Reshaping a nanobody against a Roseobacter DUF2493 protein

The starting design is a 117-residue nanobody that sets all three of its CDR loops against a DUF2493 domain-containing protein from an unclassified Roseobacter. The target sequence may be just one domain of that protein.

Target: MFEAKELLNRHDREQAERNKVEGPKIAITGDADAKDCREIYRILDQTFAKYPDMVLCHKGHGKGVERIAATWARNNKVRQILFRPNWQGHGKAAPFKANDAIIAAKPIGALIFGGNGVAINLGQKAEANGIKVGEFTAE

Starting nanobody: QVQLQESGGGLVQAGGSLRLSCAASGSTSDIIVMGWYRQAPGKQRELVAVIKPLTINYADSVKGRFTISRDNAKNTVYLQMDSLRPEDTAVYYCNAGSGPLGDPEYWGQGTQVTVSS

A model of the two together, with the target as the first chain:
């Protein structure tokens, strides 16, 4: 059970670990209610084939697209960088601030599978920063 | 390999309308984004409209006048151009982006749109 001080220290440690990971970064997010992994795996397989040293970046959501993608990355031995929302520090803005952190890490592309305003926000910020965006549906 | 074929260009008076079509053929399964660009004499090519599965984007200069649409069954994208102005005169190019990030790999030959005052 983390206290507020321990959560802030964890955030700083995670930031430091993110700075150590080498390789082209691919961001991913989408529908938190997605259950069908087939299209997500297909697109990730294509991305991995094109960027075999890729690193998967996401917010560490425990379900939906990000959970499916995290499983894919483990199965394929692809390294992951987690940009966990700081709910205590930012409240309802936390996932949008985490999107800012993902974009600041300068991914070479972002994969968006459906989703709501938080997922759309990542895609919009990526495009505004010249980052390629692949958009797909999710089931 | 993907081939893009535009049609629907021509000469029209200001205030008129045209509808451009772009049909994609060949190995189209990896096409995830389609759009229209244009190049006026003496200017650089610019984005007009792009359609993706979840979003549509328009250049500010054409918002409210142009409408992009897509028939996924036919792999065809359309650009309905209303309230045309002389400054819309350009060669219009269809573009298709492929692969997981929609890299802009495929271009049509272009179709001329000329708007007379």
């Amino acid at each position: 059970m983390f206290e507020a001080k321990e959560l802030l220290n964890r955030h700083d440690r995670e930031q430091a670990e993110r700075n150590k990971v080498e390789g082209p970064k691919i961001a991913i997010t989408g529908d938190a209610d997605a259950k069908d992994c087939r299209e997500i795996y297909r697109i990730l397989d294509q991305t991995f084939a094109k960027y075999p040293d890729m690193v998967l970046c996401h917010k560490g959501h425990g379900k939906g697209v990000e959970r499916i993608a995290a499983t894919w990355a483990r199965n394929n031995k692809v390294r992951q960088i987690l940009f966990r929302p700081n709910w205590q520090g930012h409240g309802k803005a936390a996932p949008f601030k985490a999107n800012d952190a993902i974009i600041a890490a300068k991914p070479i592309g972002a994969l968006i599978f459906g989703g709501n305003g938080v997922a759309i926000n990542l895609g919009q910020k990526a495009e505004a920063n010249g980052i390629k965006v692949g958009e797909f549906t999710a089931e | 390999q993907v081939q893009l074929q535009e049609s629907g260009g021509g000469l029209v008076q200001a205030g008129g309308s045209l509808r451009l079509s772009c049909a994609a053929s060949g190995s189209t399964s990896d096409i995830i984004v389609m759009g229209w660009y244009r190049q006026a004499p003496g200017k650089q090519r610019e984005l007009v409209a792009v359609i993706k599965p979840l979003t549509i984007n328009y250049a500010d200069s054409v918002k409210g006048r142009f409408t992009i649409s897509r028939d996924n069954a036919k792999n065809t994208v359309y650009l309905q151009m209303d309230s045309l102005r002389p400054e819309d005169t350009a060669v219009y190019y269809c573009n298709a982006g492929s692969g997981p990030l929609g890299d802009p790999e495929y271009w049509g030959q272009g179709t001329q749109v000329t708007v007379s005052s």

Nothing here is measured: the structures are predicted, and every effect comes from a computed assessment of the interface. Numbering runs sequentially along each chain and follows no antibody scheme.

In the nanobody's CDR2, P53, L54 and T55 lie against the target's strand residue E135, with hydrogen bonds from L54 and T55, while K52 forms a salt bridge to the target's E127. In CDR3, P100 rests on the target's helix residues Q46 and T47, L101 covers its G109, L111 and K132, and D103 pairs with its K50 and K132. CDR1 places I32 on the target's F136 and hydrogen bonds D30 to its Q46.

Every substitution is in the nanobody. Each trial modifies the current lead, initially this starting design, and is compared with it.

Trial 1. What happens with D to E at position 30, K to M at 52 and N to S at 57?

Prediction: Affinity falls sharply, and the model cannot place the nanobody with confidence. Methionine has no charge to continue K52's salt bridge with the target's E127, a plausible cost. Lengthening D30 may also disturb its hydrogen bond to the target's Q46.

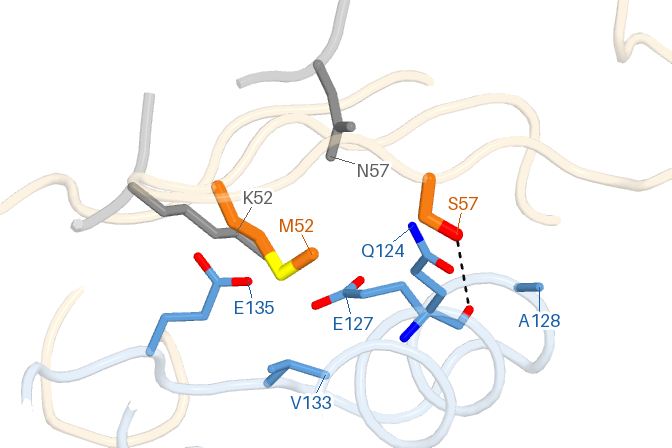
K to M at 52 and N to S at 57 near target E127 and E135, with old side chains gray, new ones orange and target residues blue. The close-ups each come from a single predicted structure, whose polar contacts are dashed; the text follows the consensus of the predictions, so the two can differ.

Trial 2. How does the design respond to P to S at position 53 and L to R at 101?

Prediction: It binds much more weakly, with no reliable pose. P53 lay against the target's E135, and L101 against its G109, L111 and K132. Arginine would bring a positive charge to a largely nonpolar patch beside a lysine, which may be the problem.

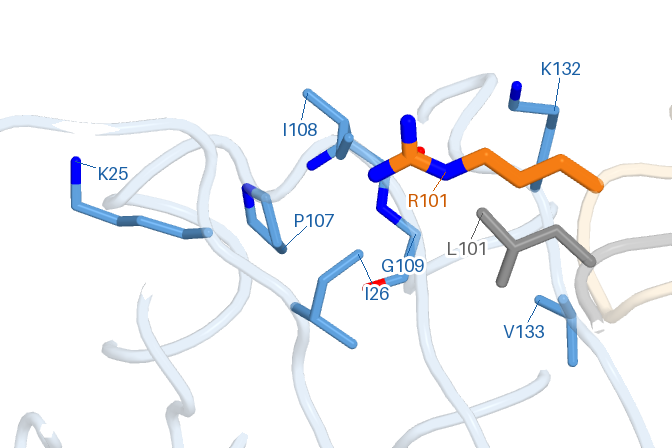
L to R at 101, overlaid on the earlier pose, near target I108, G109 and K132.

Trial 3. What about P to H at position 100, L to R at 101 and D to E at 103?

Prediction: Affinity is far lower, and the placement is uncertain. Glutamate keeps the charge that paired D103 with the target's K50 and K132. Suspicion therefore leans toward the polar replacements for P100 and L101, though none is tested alone.

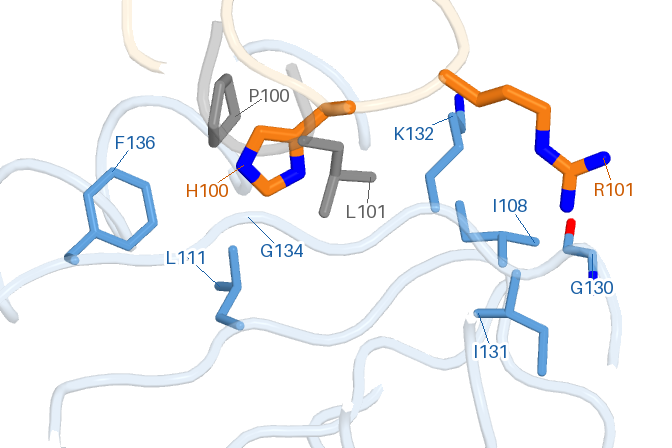
L to R at 101 and P to H at 100, overlaid on the earlier pose, near target L111 and K132.

Trial 4. What follows from P to N at position 53, P to N at 100 and L to W at 101?

Prediction: Affinity falls, and the nanobody sits differently. W101 spreads across target residues including I26, Y51 and L111 and makes a backbone hydrogen bond with V133. But N53 loses proline's contact with the target's E135, and N100 leaves the helix to graze K132 and V133. The tryptophan's broad reach apparently does not offset the other changes.

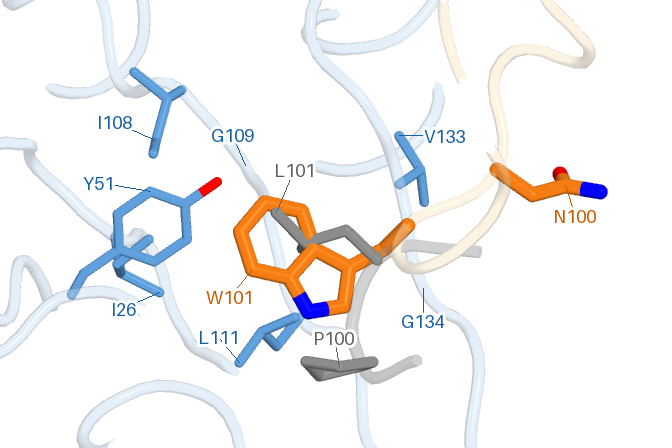
L to W at 101 and P to N at 100, with target I26, Y51, L111 and V133.

Trial 5. What do L to R at position 54 and T to S at 55 do?

Prediction: Affinity drops steeply, leaving no dependable model of the complex. Both original residues hydrogen bonded to the target's E135, and L54 also lay against its G114. Serine retains a hydroxyl, so the long, charged arginine seems the likelier disruption.

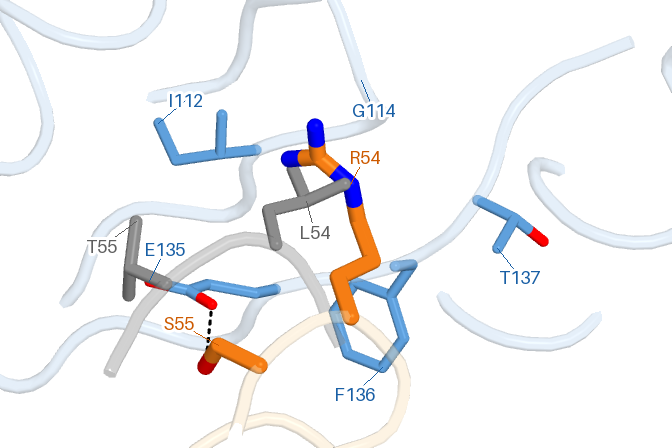
L to R at 54 and T to S at 55, with target G114, E135 and F136.

Trial 6. How do I to L at position 32, P to H at 53 and L to E at 101 fare?

Prediction: The variant binds far more weakly and finds no convincing position. The edits alter the contacts with the target's F136, E135 and L111 at once. Burying glutamate where L101 sat would probably be costly, even with the target's K132 nearby.

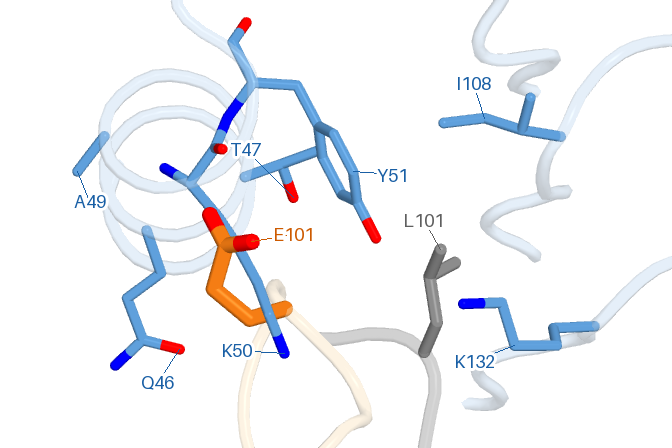
L to E at 101, overlaid on the earlier pose, near target Y51, I108 and K132.

Trial 7. What comes of K to N at position 52 and D to E at 103?

Prediction: Affinity rises, and this variant becomes the current lead. The pose shifts: N52 gives up the salt bridge to the target's E127 and rests on its A49, while E103 pairs with K50 but not K132. The nanobody's I32, V33 and L47 gain contacts with the target's K50, Q46 and R42 respectively, as contacts with F136, E135 and G114 are lost. With so much rearranged, neither substitution can take the credit.

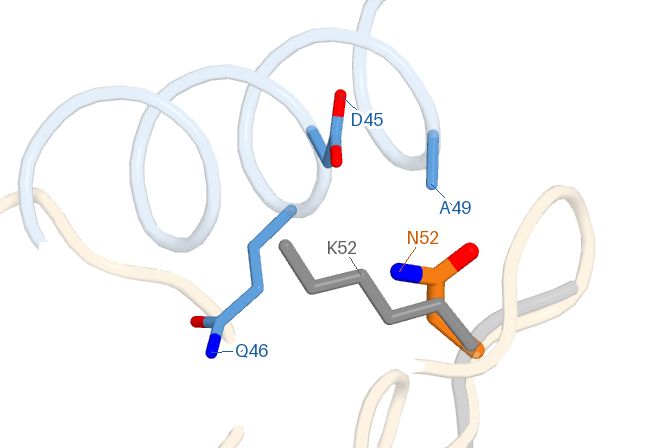
K to N at 52, with the old binder overlaid on the new pose, near target D45, Q46 and A49.

Trial 8. Next, what about V to N at position 33, P to L at 53 and P to M at 100?

Prediction: Affinity is much lower, with no trustworthy pose. In the current lead, V33 touches the target's Q46, P53 its A49, and P100 its I43, T47 and L111. Leucine and methionine are still nonpolar, so added bulk or lost loop rigidity may matter, as may the polar N33.

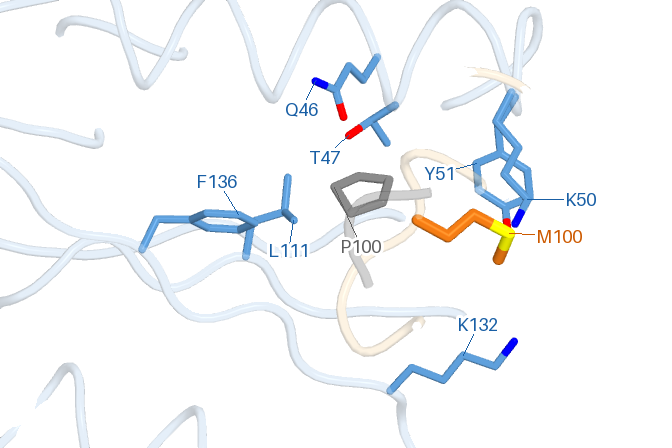
P to M at 100, overlaid on the earlier pose, near target Q46, T47 and L111.

Trial 9. What is the effect of S to A at position 98, P to V at 100 and L to G at 101?

Prediction: Affinity falls a long way, and the pose is unresolved. S98's hydrogen bond to the target's K50 uses the backbone, so alanine could in principle keep it. Glycine, however, removes the whole side chain that covered the target's L111, a more obvious loss.

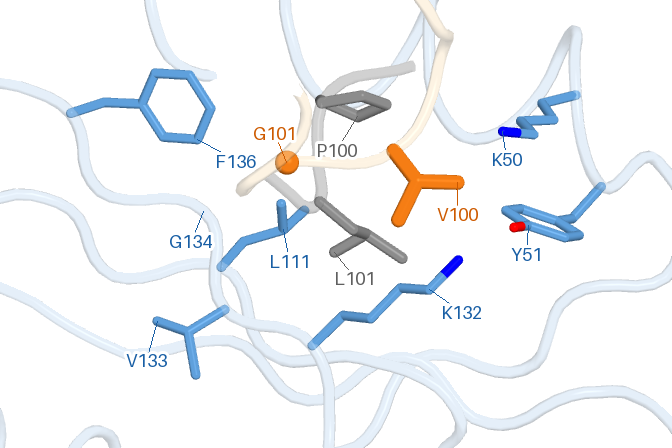
L to G at 101 and P to V at 100, overlaid on the earlier pose, near target L111 and K132.

Trial 10. And S to G at position 98, P to G at 100 and L to I at 101?

Prediction: The design binds much more weakly, without a credible placement. Isoleucine preserves the greasy character of L101, but G100 has no ring to lay against the target's I43, T47 and L111. Extra glycines flanking G99 probably also loosen CDR3.

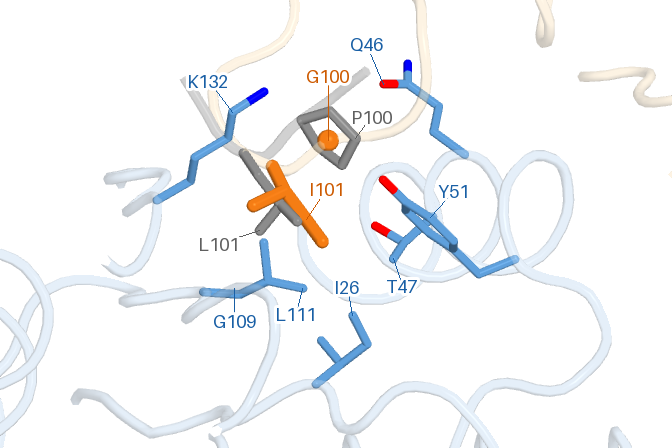
L to I at 101 and P to G at 100, with target T47, G109 and L111.

Trial 11. Where do N to Y at position 52 and P to S at 100 take the design?

Prediction: To far lower affinity and an uncertain pose. Tyrosine may be too large for the spot where N52 meets the target's A49. Serine, meanwhile, would be a small, polar stand-in for proline against the target's I43 and L111.

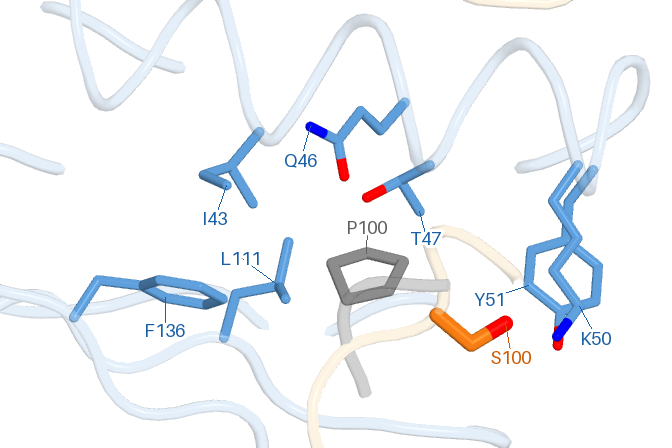
P to S at 100, overlaid on the earlier pose, near target I43, T47 and L111.

Trial 12. What happens with T to D at position 55 and N to R at 57?

Prediction: Affinity drops heavily, and no pose is well supported. In the current lead, T55 lies against the target's D45 and N57 just brushes its R42. Each substitution would put like charges together, so repulsion is a reasonable explanation.

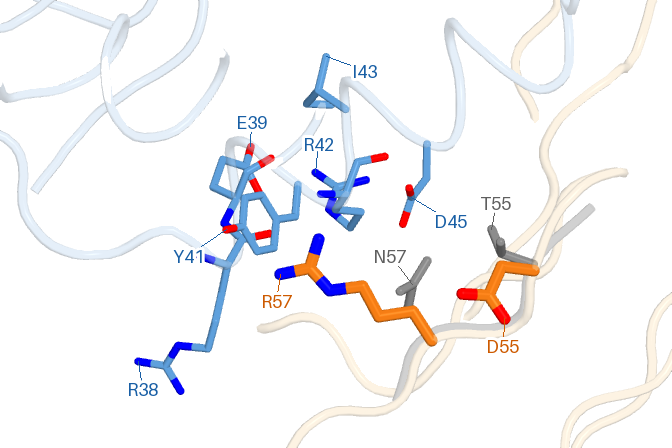
N to R at 57 and T to D at 55, overlaid on the earlier pose, near target R42 and D45.

Trial 13. How about V to R at position 33 and L to F at 54?

Prediction: Affinity is about the same, so the current lead stays. The pose shifts, and position 54 leaves the target's F48 and A49 for E135 and F136, with a backbone hydrogen bond to E135. R33 trades valine's contact with the target's Q46 for a salt bridge to E127, but lies near the positive K132. Gains and losses appear to cancel.

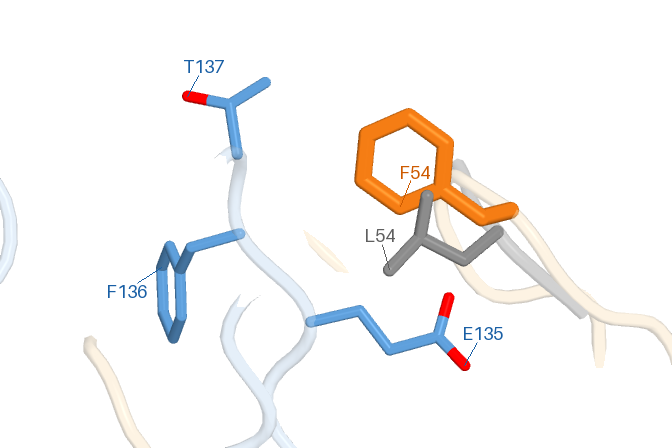
L to F at 54, with the old binder overlaid on the new pose, near target E135 and F136.

Trial 14. What results from S to G at position 98, G to D at 99 and P to F at 100?

Prediction: Affinity is lower, in a different pose. G98 keeps the backbone bond to the target's K50, and D99 adds hydrogen bonds to K50 and Y51. F100 loses the target's I43 but reaches I26, I108 and G109. These contacts look reasonable and do not explain the decline.

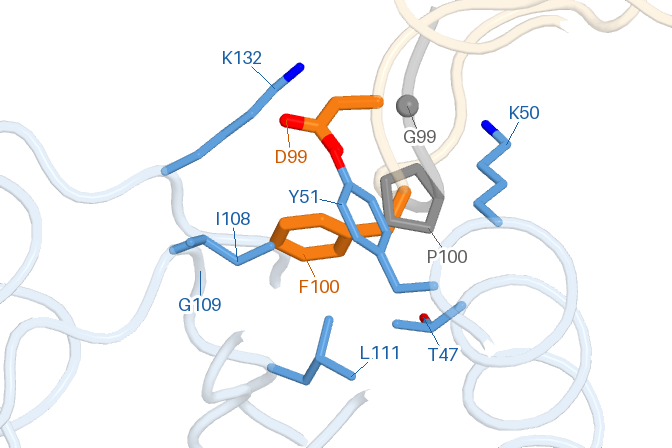
P to F at 100 and G to D at 99, with the old binder overlaid on the new pose, near target K50, Y51 and L111.

Trial 15. What do I to T at position 32, N to T at 52 and P to R at 100 bring?

Prediction: Much weaker binding, with the nanobody's position in doubt. Threonine offers less nonpolar surface than I32 did against the target's K50, and reshapes the contact N52 made with its A49. Arginine also seems poorly suited to proline's seat on the target's I43 and L111.

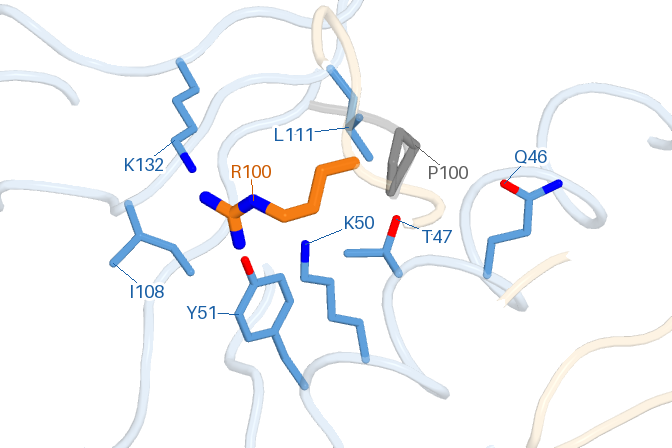
P to R at 100, overlaid on the earlier pose, near target T47, K50 and L111.

Trial 16. What follows from V to T at position 33, N to K at 52 and P to I at 104?

Prediction: The variant binds more tightly and takes over as the current lead. The starting contacts of I32, P53 and L54 with the target's F136, E135 and G114 return as the pose shifts. The restored K52 leaves the target's A49 to form salt bridges with both E127 and E135, a good charge match. Neither T33 nor I104 holds a steady contact, so any contribution from them is probably indirect.

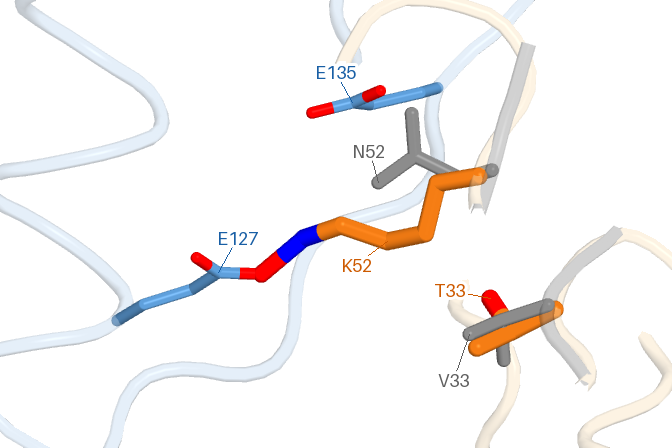
N to K at 52 and V to T at 33, with the old binder overlaid on the new pose, near target E127 and E135.

Trial 17. How does the design take L to N at position 54, N to L at 57 and E to D at 103?

Prediction: Affinity falls sharply. N54 keeps the backbone hydrogen bond to the target's E135 but loses leucine's packing against I112, G114 and E135, and T55 also stops packing against E135. L57 settles against the target's E127, while D103 keeps the K50 salt bridge and adds a hydrogen bond to Y51. The lost CDR2 packing is a likely cause, though it is not isolated.

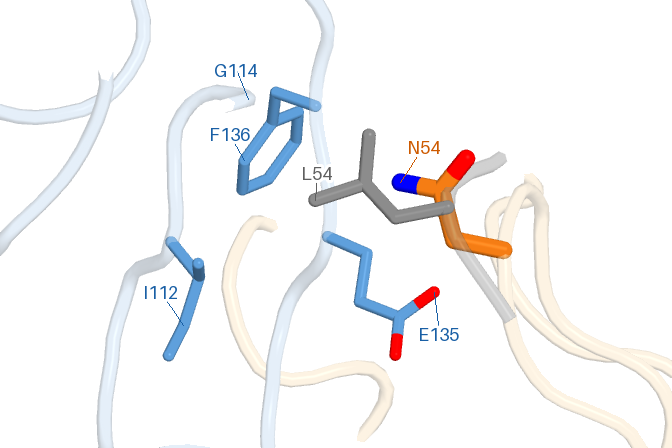
L to N at 54, with target I112, G114 and E135.

Trial 18. What comes of K to R at position 52, P to A at 53 and T to S at 55?

Prediction: Affinity is higher, making this the current lead. R52 keeps the salt bridge to the target's E127, gives up the one to E135, and lies against V133 and E135. A53 still touches the target's E135, and S55 preserves threonine's hydrogen bonds to it. Arginine's broader contact may help, but the three edits share the result.

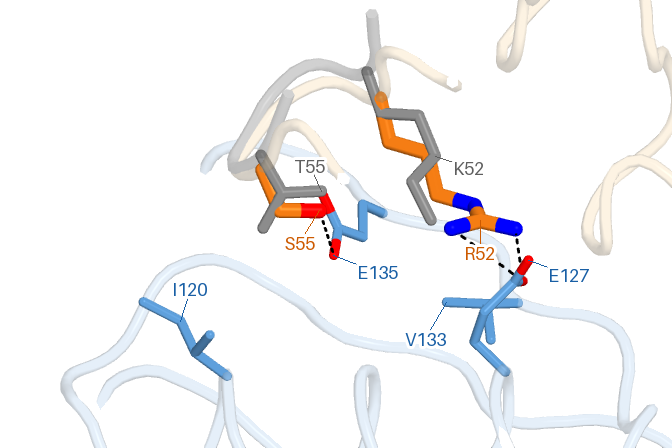
K to R at 52 and T to S at 55, with target E127, V133 and E135.

The design from trial 18 is the best overall, with a confidently modelled interface and a far higher predicted affinity than the start. It carries V to T at position 33, K to R at 52, P to A at 53, T to S at 55, D to E at 103 and P to I at 104.

Final nanobody: QVQLQESGGGLVQAGGSLRLSCAASGSTSDIITMGWYRQAPGKQRELVAVIRALSINYADSVKGRFTISRDNAKNTVYLQMDSLRPEDTAVYYCNAGSGPLGEIEYWGQGTQVTVSS

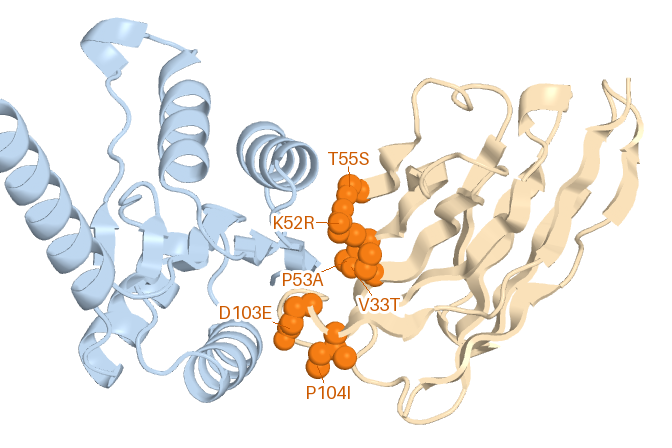
The whole final complex, with the target pale blue, the nanobody pale orange and side chains that differ from the start as orange spheres.

For this target, the predictions favor a CDR2 that lies along the strand at E135. In that pose, the nanobody needs a long positive side chain at 52 to reach the target's E127, a compact residue at 53, a sizeable hydrophobic one at 54 and a small hydroxyl at 55. Its I32 adds a nonpolar contact with the target's F136.

In CDR3, they favor P100 against the target's Q46 and T47 and L101 over its G109, A110 and L111, with the acidic E103 and E105 meeting the target's K50 and K132 respectively. Every variant that replaces P100 or L101 is predicted to bind more weakly, although always with other edits alongside. The things to avoid are charges on these nonpolar contacts, a polar residue at 54, extra glycines in CDR3 and like charges facing across the interface.